# Minibinder variants against a response regulator receiver domain

Our target was a response regulator receiver domain-containing protein from Alphaproteobacteria.

Target sequence: MASDQKGDGALAKRVLLIEDEPNIIEALSFILSRAGYTVHTHEDGTTAMDKIRNQRPDMILLDVMLPGRSGFDILRDLRADPGTSDLPVMMLTARGQAKDRALAEALGADQFMTKPFANDEVCAQVRAMIGA

Starting binder sequence: ESEKYRRVRRRARERAKELNRQSPKDVRYFVVYFPEKDKDGRTEEFITIYKRDPNGEYEEVKKRLVSRQ

The two are predicted to dock like this:
């Protein structure tokens, strides 16, 4: 009854976008939804871990710069918690310095992309990470 | 990123903000940057404004080519 529609939404991979910039939220939600993913969003870094545990997504797009907590701090917490330590994570950041990439890798990010990026590149990378 | 791309993107974001100010909260205008491939495999870069209506349906509002490679 409720929200089910095109049949087997239970097979759609679930992406959680942790981002506070409204245009990026809408644009990536649009792009990824059209690619067949179920997209949920969350803006507040201080409550991100609770959202992740409740949503149980197939992967996370995680902005480094969030209100409340940095994305790197959230990534560290994700990897320290056995319930989320295997979750695929792609970091999004405006900072492209080699130190930021090295930090993301050291903390266990699966991918790292710098802004500005083409939205279809993000979509292609999501597909590479978790499939269709 | 060319200076034209930045200028067109900025104007599109400003236009989307104006439209959002004049719209109900369940309508949202937003800007998408898409490289697309034409029939010959060459990349064309577009700045497009989309509208999400209260039912969650999307409509292309305006699309502008900003470069062709």

Every structure and every change in binding described here was predicted and scored by a computer model, with nothing measured at the bench.

## 1. P35R and Y58W

The first design combined P35R and Y58W, and it ranked worse than the starting sequence. On the binder's first strand, Pro35 had rested against target Ala118 and Asp120, while Tyr58, on its third strand, had leaned on target Phe30. The model could not place the mutant with confidence, so there were no reliable new contacts to tell us which mutation was responsible.

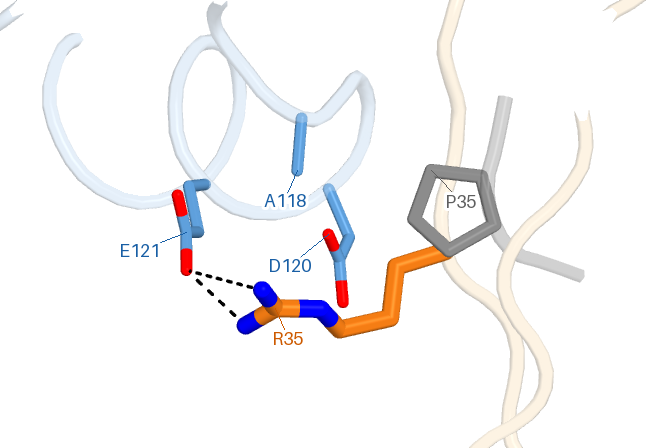
P35R near target Ala118, Asp120 and Glu121, with the old side chain in gray, the new one in orange and target residues in blue. Throughout, dashed lines are the polar contacts of just the one model drawn; the text counts only contacts that most of the models share.

## 2. P35R

Next came P35R alone, and predicted affinity increased sharply. Arginine kept proline's contacts and added a backbone hydrogen bond to target Asn119, plus salt bridges to target Asp120 and Glu121. A long, positive side chain plausibly suited that acidic patch. Elsewhere, binder Glu1 paired with target Arg95, and binder Tyr33 reached target Phe117.

This became the parent sequence, on which further mutations were made. Looking back, it also implicated Y58W in the first design's loss.

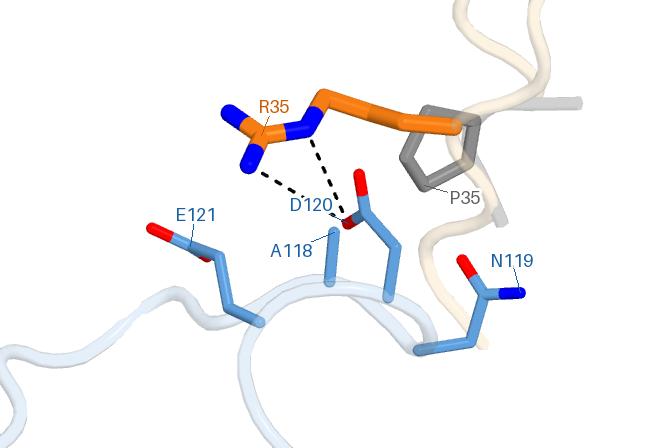
P35R beside target Ala118, Asn119, Asp120 and Glu121.

## 3. R11E, F30K and V32F

Together, R11E, F30K and V32F produced a large predicted loss. Arg11, in the binder's helix, had made no lasting contact. On the first strand, however, binder Phe30 had covered the target's Glu26, Ala27 and Phe30, and binder Val32 had fitted against its Ala27, Phe30 and Ile31. No dependable complex emerged. A charge on this largely nonpolar helix face, or an oversized ring, could have disrupted the fit.

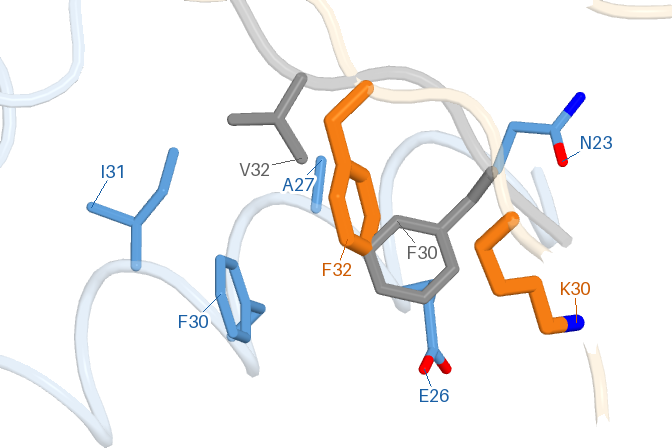
V32F and F30K with target Glu26, Ala27, Phe30 and Ile31.

## 4. Y33F, F34Q and R35P

The design carrying Y33F, F34Q and R35P was far inferior by the score. Binder Tyr33 had lain against target Phe117 and Ala118, bonding backbone to backbone with Asn119; phenylalanine merely grazed that asparagine. Binder Phe34 had met target Phe30 and Asn119, whereas glutamine only brushed Ile31. Proline still touched target Asp120 but offered no salt bridges. The whole stretch of strand seemed to have loosened.

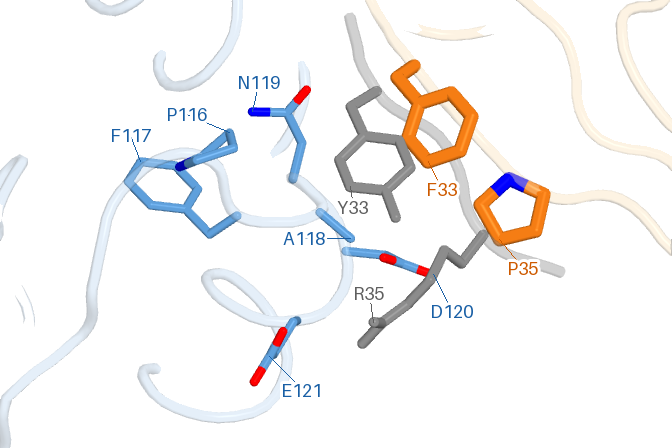
R35P and Y33F along the target segment from Pro116 to Glu121.

## 5. R35K and Y58L

With R35K and Y58L, the design was much less likely to bind, by the model. Its placement became uncertain, even though lysine preserved the positive charge. Lysine may have failed to reproduce arginine's bonding to target Asp120 and Glu121, or leucine may have been a poor substitute for the ring against target Phe30. The pair left both readings open.

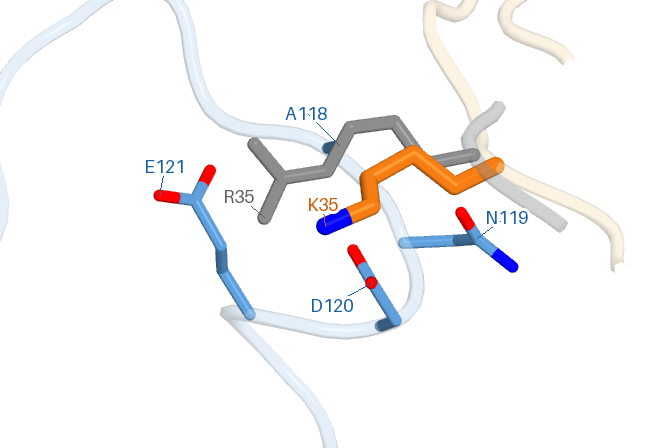
R35K, overlaid on the parent's pose, near target Asn119, Asp120 and Glu121.

## 6. R35L

The single mutation R35L ranked far worse than the parent sequence. Leucine still contacted target Ala118 and Glu121 and made a backbone hydrogen bond to Asp120, but the salt bridges disappeared, as did the one between binder Glu1 and target Arg95. New contacts, including binder Arg9 against target Pro116, did not compensate. Filling the space, it appeared, was not enough beside these acids.

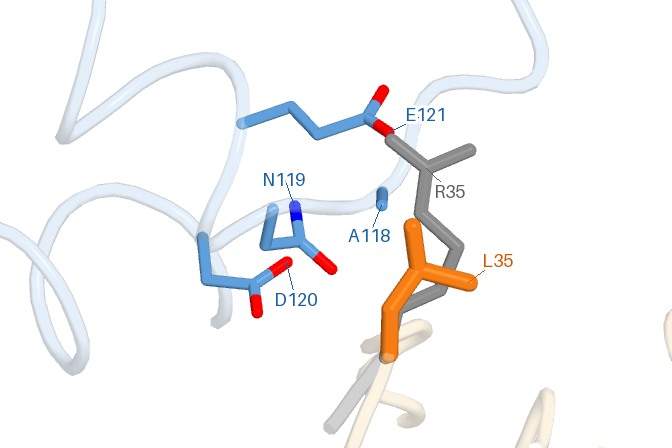
R35L with target Ala118, Asn119, Asp120 and Glu121.

## 7. Y33F and R35P

Pairing Y33F with R35P decreased predicted affinity steeply. Both binder positions had engaged the target loop around Ala118 and Asn119, and now the model found no convincing arrangement. We had already seen proline fare much worse than arginine, so the reversion was the likelier cause. The cost of removing tyrosine's hydroxyl, if any, stayed unknown.

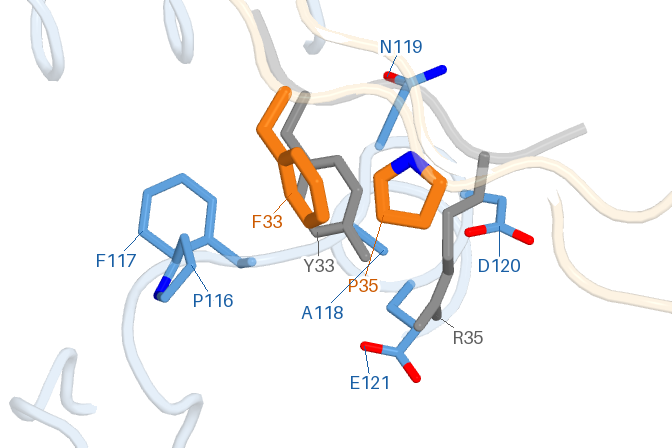
R35P and Y33F near target Phe117, Ala118, Asn119 and Asp120.

## 8. E1Q and R9E

E1Q and R9E gave a predicted gain. At the binder's N-terminus, Glu1 had formed a salt bridge with target Arg95, and the neutral glutamine settled against target Pro116 instead. Position 9, in the binder's helix, had no persistent target contact with either charge. The contacts did not clearly explain the improvement, but both mutations passed into the new parent sequence.

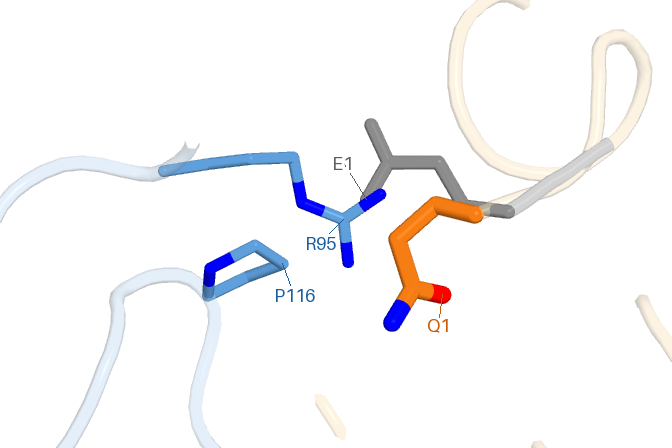
E1Q with target Arg95 and Pro116.

## 9. F30L and Y50E

Then came F30L and Y50E, a design the model rated far less likely to bind. Binder Phe30 had sat on the target helix at Glu26, Ala27 and Phe30, and Tyr50, from the binder's second strand, had touched that same target phenylalanine. The mutant had no trustworthy placement. Removing both rings probably weakened the nonpolar cluster, and glutamate would have brought a charge to its edge.

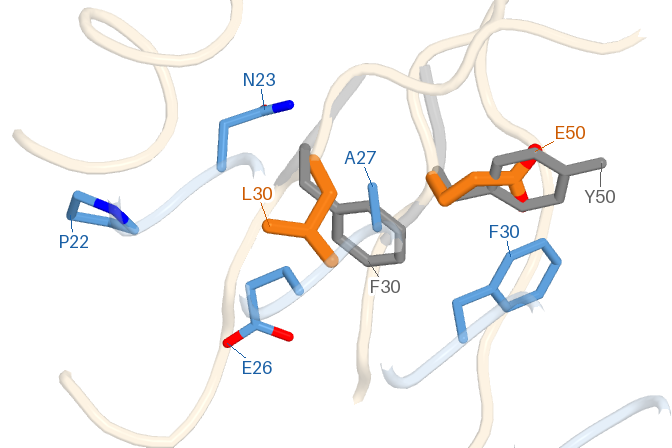
F30L and Y50E, superimposed on the parent's pose, with target Glu26, Ala27 and Phe30.

## 10. F34Y and Y58L

A large predicted loss followed F34Y and Y58L. Yet the partners stayed the same: binder position 34 still met target Asn119, and position 58 still met target Phe30. The contacts therefore offered no explanation. Y58L had also appeared in the fifth design, which made it a suspect, although it was never tested alone.

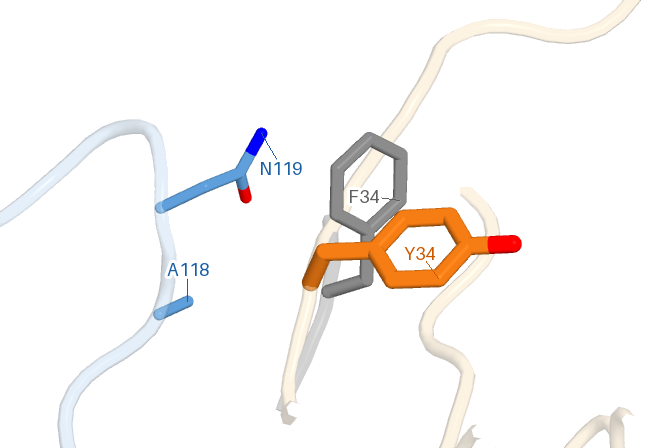
F34Y beside target Ala118 and Asn119.

## 11. Y58R

On its own, Y58R was markedly inferior by the score. Arginine lay against target Phe30 just as tyrosine had, so simply making contact did not account for the difference. Presumably a flat, neutral ring complemented the target's phenylalanine better than a flexible, charged chain. Recall tryptophan in the first design, though: size or shape seemed to matter as well as aromaticity.

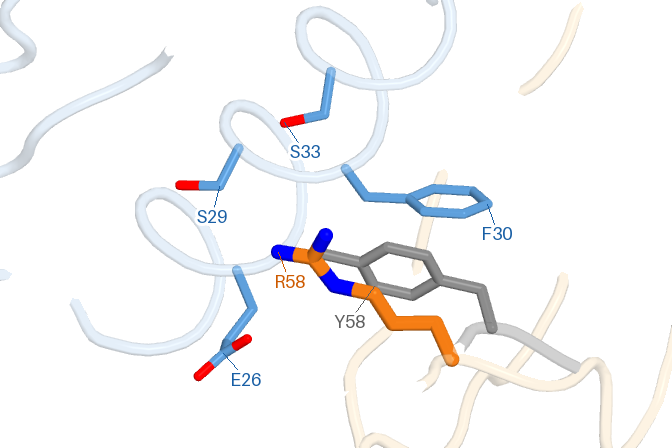
Y58R among target Glu26, Ser29, Phe30 and Ser33.

## 12. Y5F, R13K and F34E

The combination of Y5F, R13K and F34E was superior by the score and became the parent sequence. In the binder's helix, Phe5 kept tyrosine's contact with target Pro116, and Lys13 lightly touched target Asn23, where the parent's arginine had held no steady partner. Binder Glu34 stayed against target Asn119. These small changes singled out no cause, but they showed that position 34 could do without a ring in this setting.

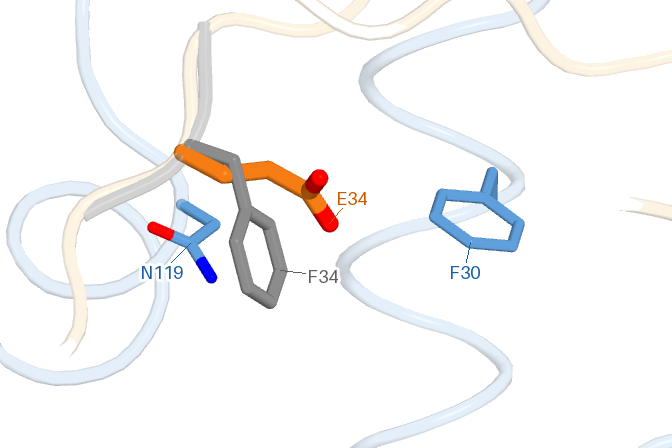
F34E with target Phe30 and Asn119.

## 13. E9Y and Y33W

E9Y and Y33W left predicted affinity essentially unchanged. Binder Tyr9 made fuller contact with target Pro116 than glutamate had, while binder Gln1 lost its hold there, perhaps an even trade. Tryptophan retained tyrosine's contacts with target Pro116, Phe117 and Ala118, along with the backbone bond to Asn119. The loop apparently had room for a bigger ring, but neither mutation was carried forward.

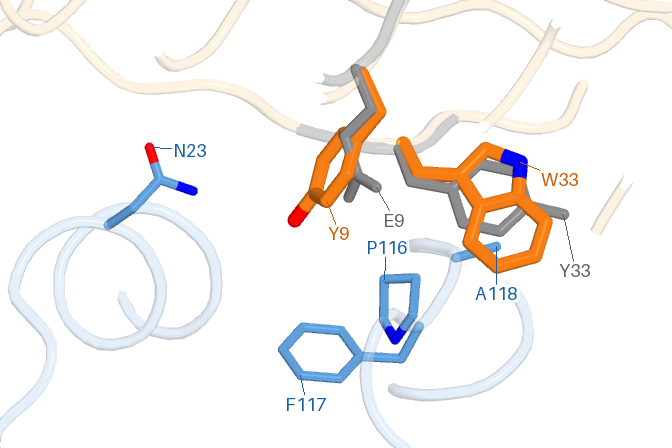
Y33W and E9Y near target Pro116, Phe117 and Ala118.

## 14. Q1D, R35M and Y50V

With Q1D, R35M and Y50V, the design ranked far worse. Binder Asp1 let go of target Pro116. Met35 kept target Ala118 and a backbone bond to Asn119, but could not form the salt bridge to Asp120. Val50 still reached target Phe30.

The binder also shifted, gaining contacts such as Tyr58 with target Ser33, while its Phe5, Arg28 and Phe30 parted from target Pro116, Glu26 and Ala27, respectively. Losing the charge at position 35 probably contributed, much as with leucine.

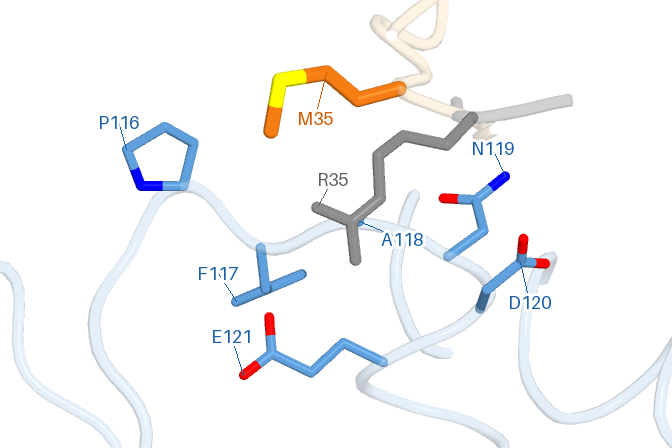
R35M alongside target Ala118, Asn119, Asp120 and Glu121.

## 15. F30T and E57V

Predicted affinity decreased greatly with F30T and E57V. The model no longer settled on a reliable complex. Since Glu57, on the binder's third strand, had made no regular contact, suspicion fell mainly on position 30. A small, polar threonine could hardly have covered target Glu26, Ala27 and Phe30 as the ring had.

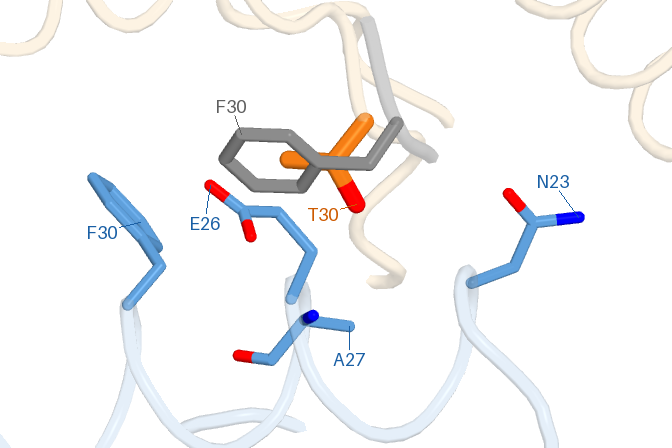
F30T with target Asn23, Glu26, Ala27 and Phe30.

## 16. V31Q, R35Y and R52S

The next design introduced V31Q, R35Y and R52S, at a heavy predicted loss. Binder Val31 had made a backbone hydrogen bond to target Asn23, while binder Arg35 and Arg52 had formed salt bridges with target Asp120 and Glu26. The mutant's position was too uncertain to interpret. Glutamine could in principle keep a backbone bond, so removing the two positive charges seemed the more natural explanation.

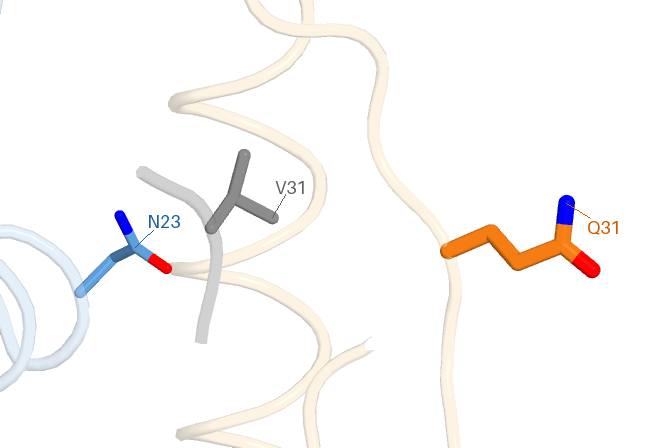
V31Q, placed onto the parent's pose, beside target Asn23.

## 17. E9Q, R28L and Y58Q

E9Q, R28L and Y58Q made binding much less likely, by the model. In the parent sequence, Glu9 had only skimmed target Pro116, Arg28 had lain along target Glu26, and Tyr58 had met target Phe30. No credible docking remained. Losing the ring fitted the earlier results at position 58, though removing a positive charge beside target Glu26 may also have hurt.

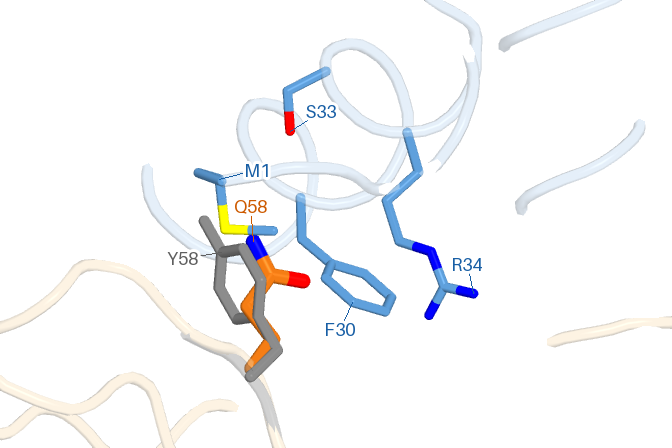
Y58Q, overlaid on the parent's pose, near target Phe30, Ser33 and Arg34.

## 18. Y33F, R35P and T43I

The design with Y33F, R35P and T43I ranked far below the parent sequence. Binder Phe33 kept target Phe117, Ala118 and the backbone bond to Asn119, but lost Pro116. Binder Pro35 touched target Ala118 and Asp120 without arginine's hydrogen bond or salt bridge. Position 43, on the binder's second strand, had no stable contact before or after. Once again, the missing arginine was the most plausible cause.

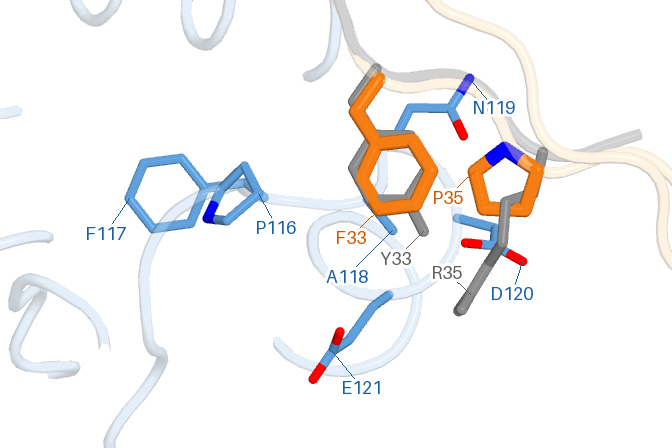
Y33F and R35P facing the target segment from Pro116 to Glu121.

## What the predictions favored

The best design overall was the twelfth, which carried E1Q, Y5F, R9E, R13K, F34E and P35R. It ranked far better than the start, and its interface was predicted with confidence.

Final binder sequence: QSEKFRRVERRAKERAKELNRQSPKDVRYFVVYEREKDKDGRTEEFITIYKRDPNGEYEEVKKRLVSRQ

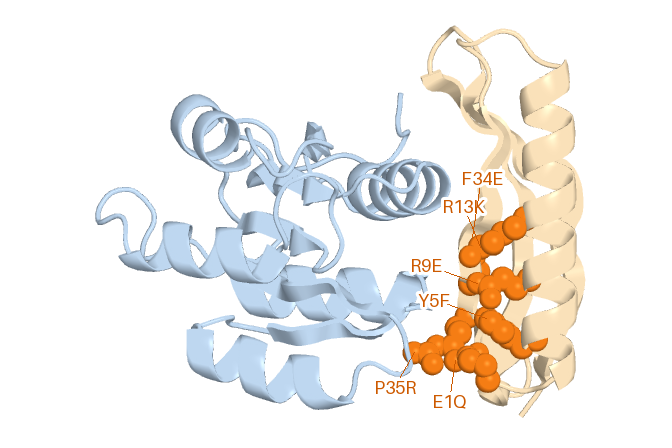
The final complex, with the target in pale blue, the binder in pale orange and side chains changed from the start as orange spheres.

So what did this target want? At its acidic patch, Asp120 and Glu121, the predictions favored arginine at binder position 35, the only mutation shown to give a gain by itself. Along the neighboring target loop, Pro116 to Asn119, they accepted tyrosine or tryptophan at binder position 33, held by a bond between the backbones. Binder Gln1 and Phe5 covered target Pro116, and position 34 tolerated phenylalanine or glutamate.

On the target helix around Ala27, Phe30 and Ile31, the predictions favored a nonpolar cluster of binder Phe30, Val32, Tyr50 and Tyr58. Beside it, binder Arg28 and Arg52 met target Glu26, and binder Val31 made a backbone bond to target Asn23. The evidence was most direct for Tyr58, because the others changed only in combinations.

By the model, the things to avoid were replacing binder Arg35, exchanging Tyr58 even for a larger ring, and shrinking or charging the aromatic side chains that surrounded the target's Phe30.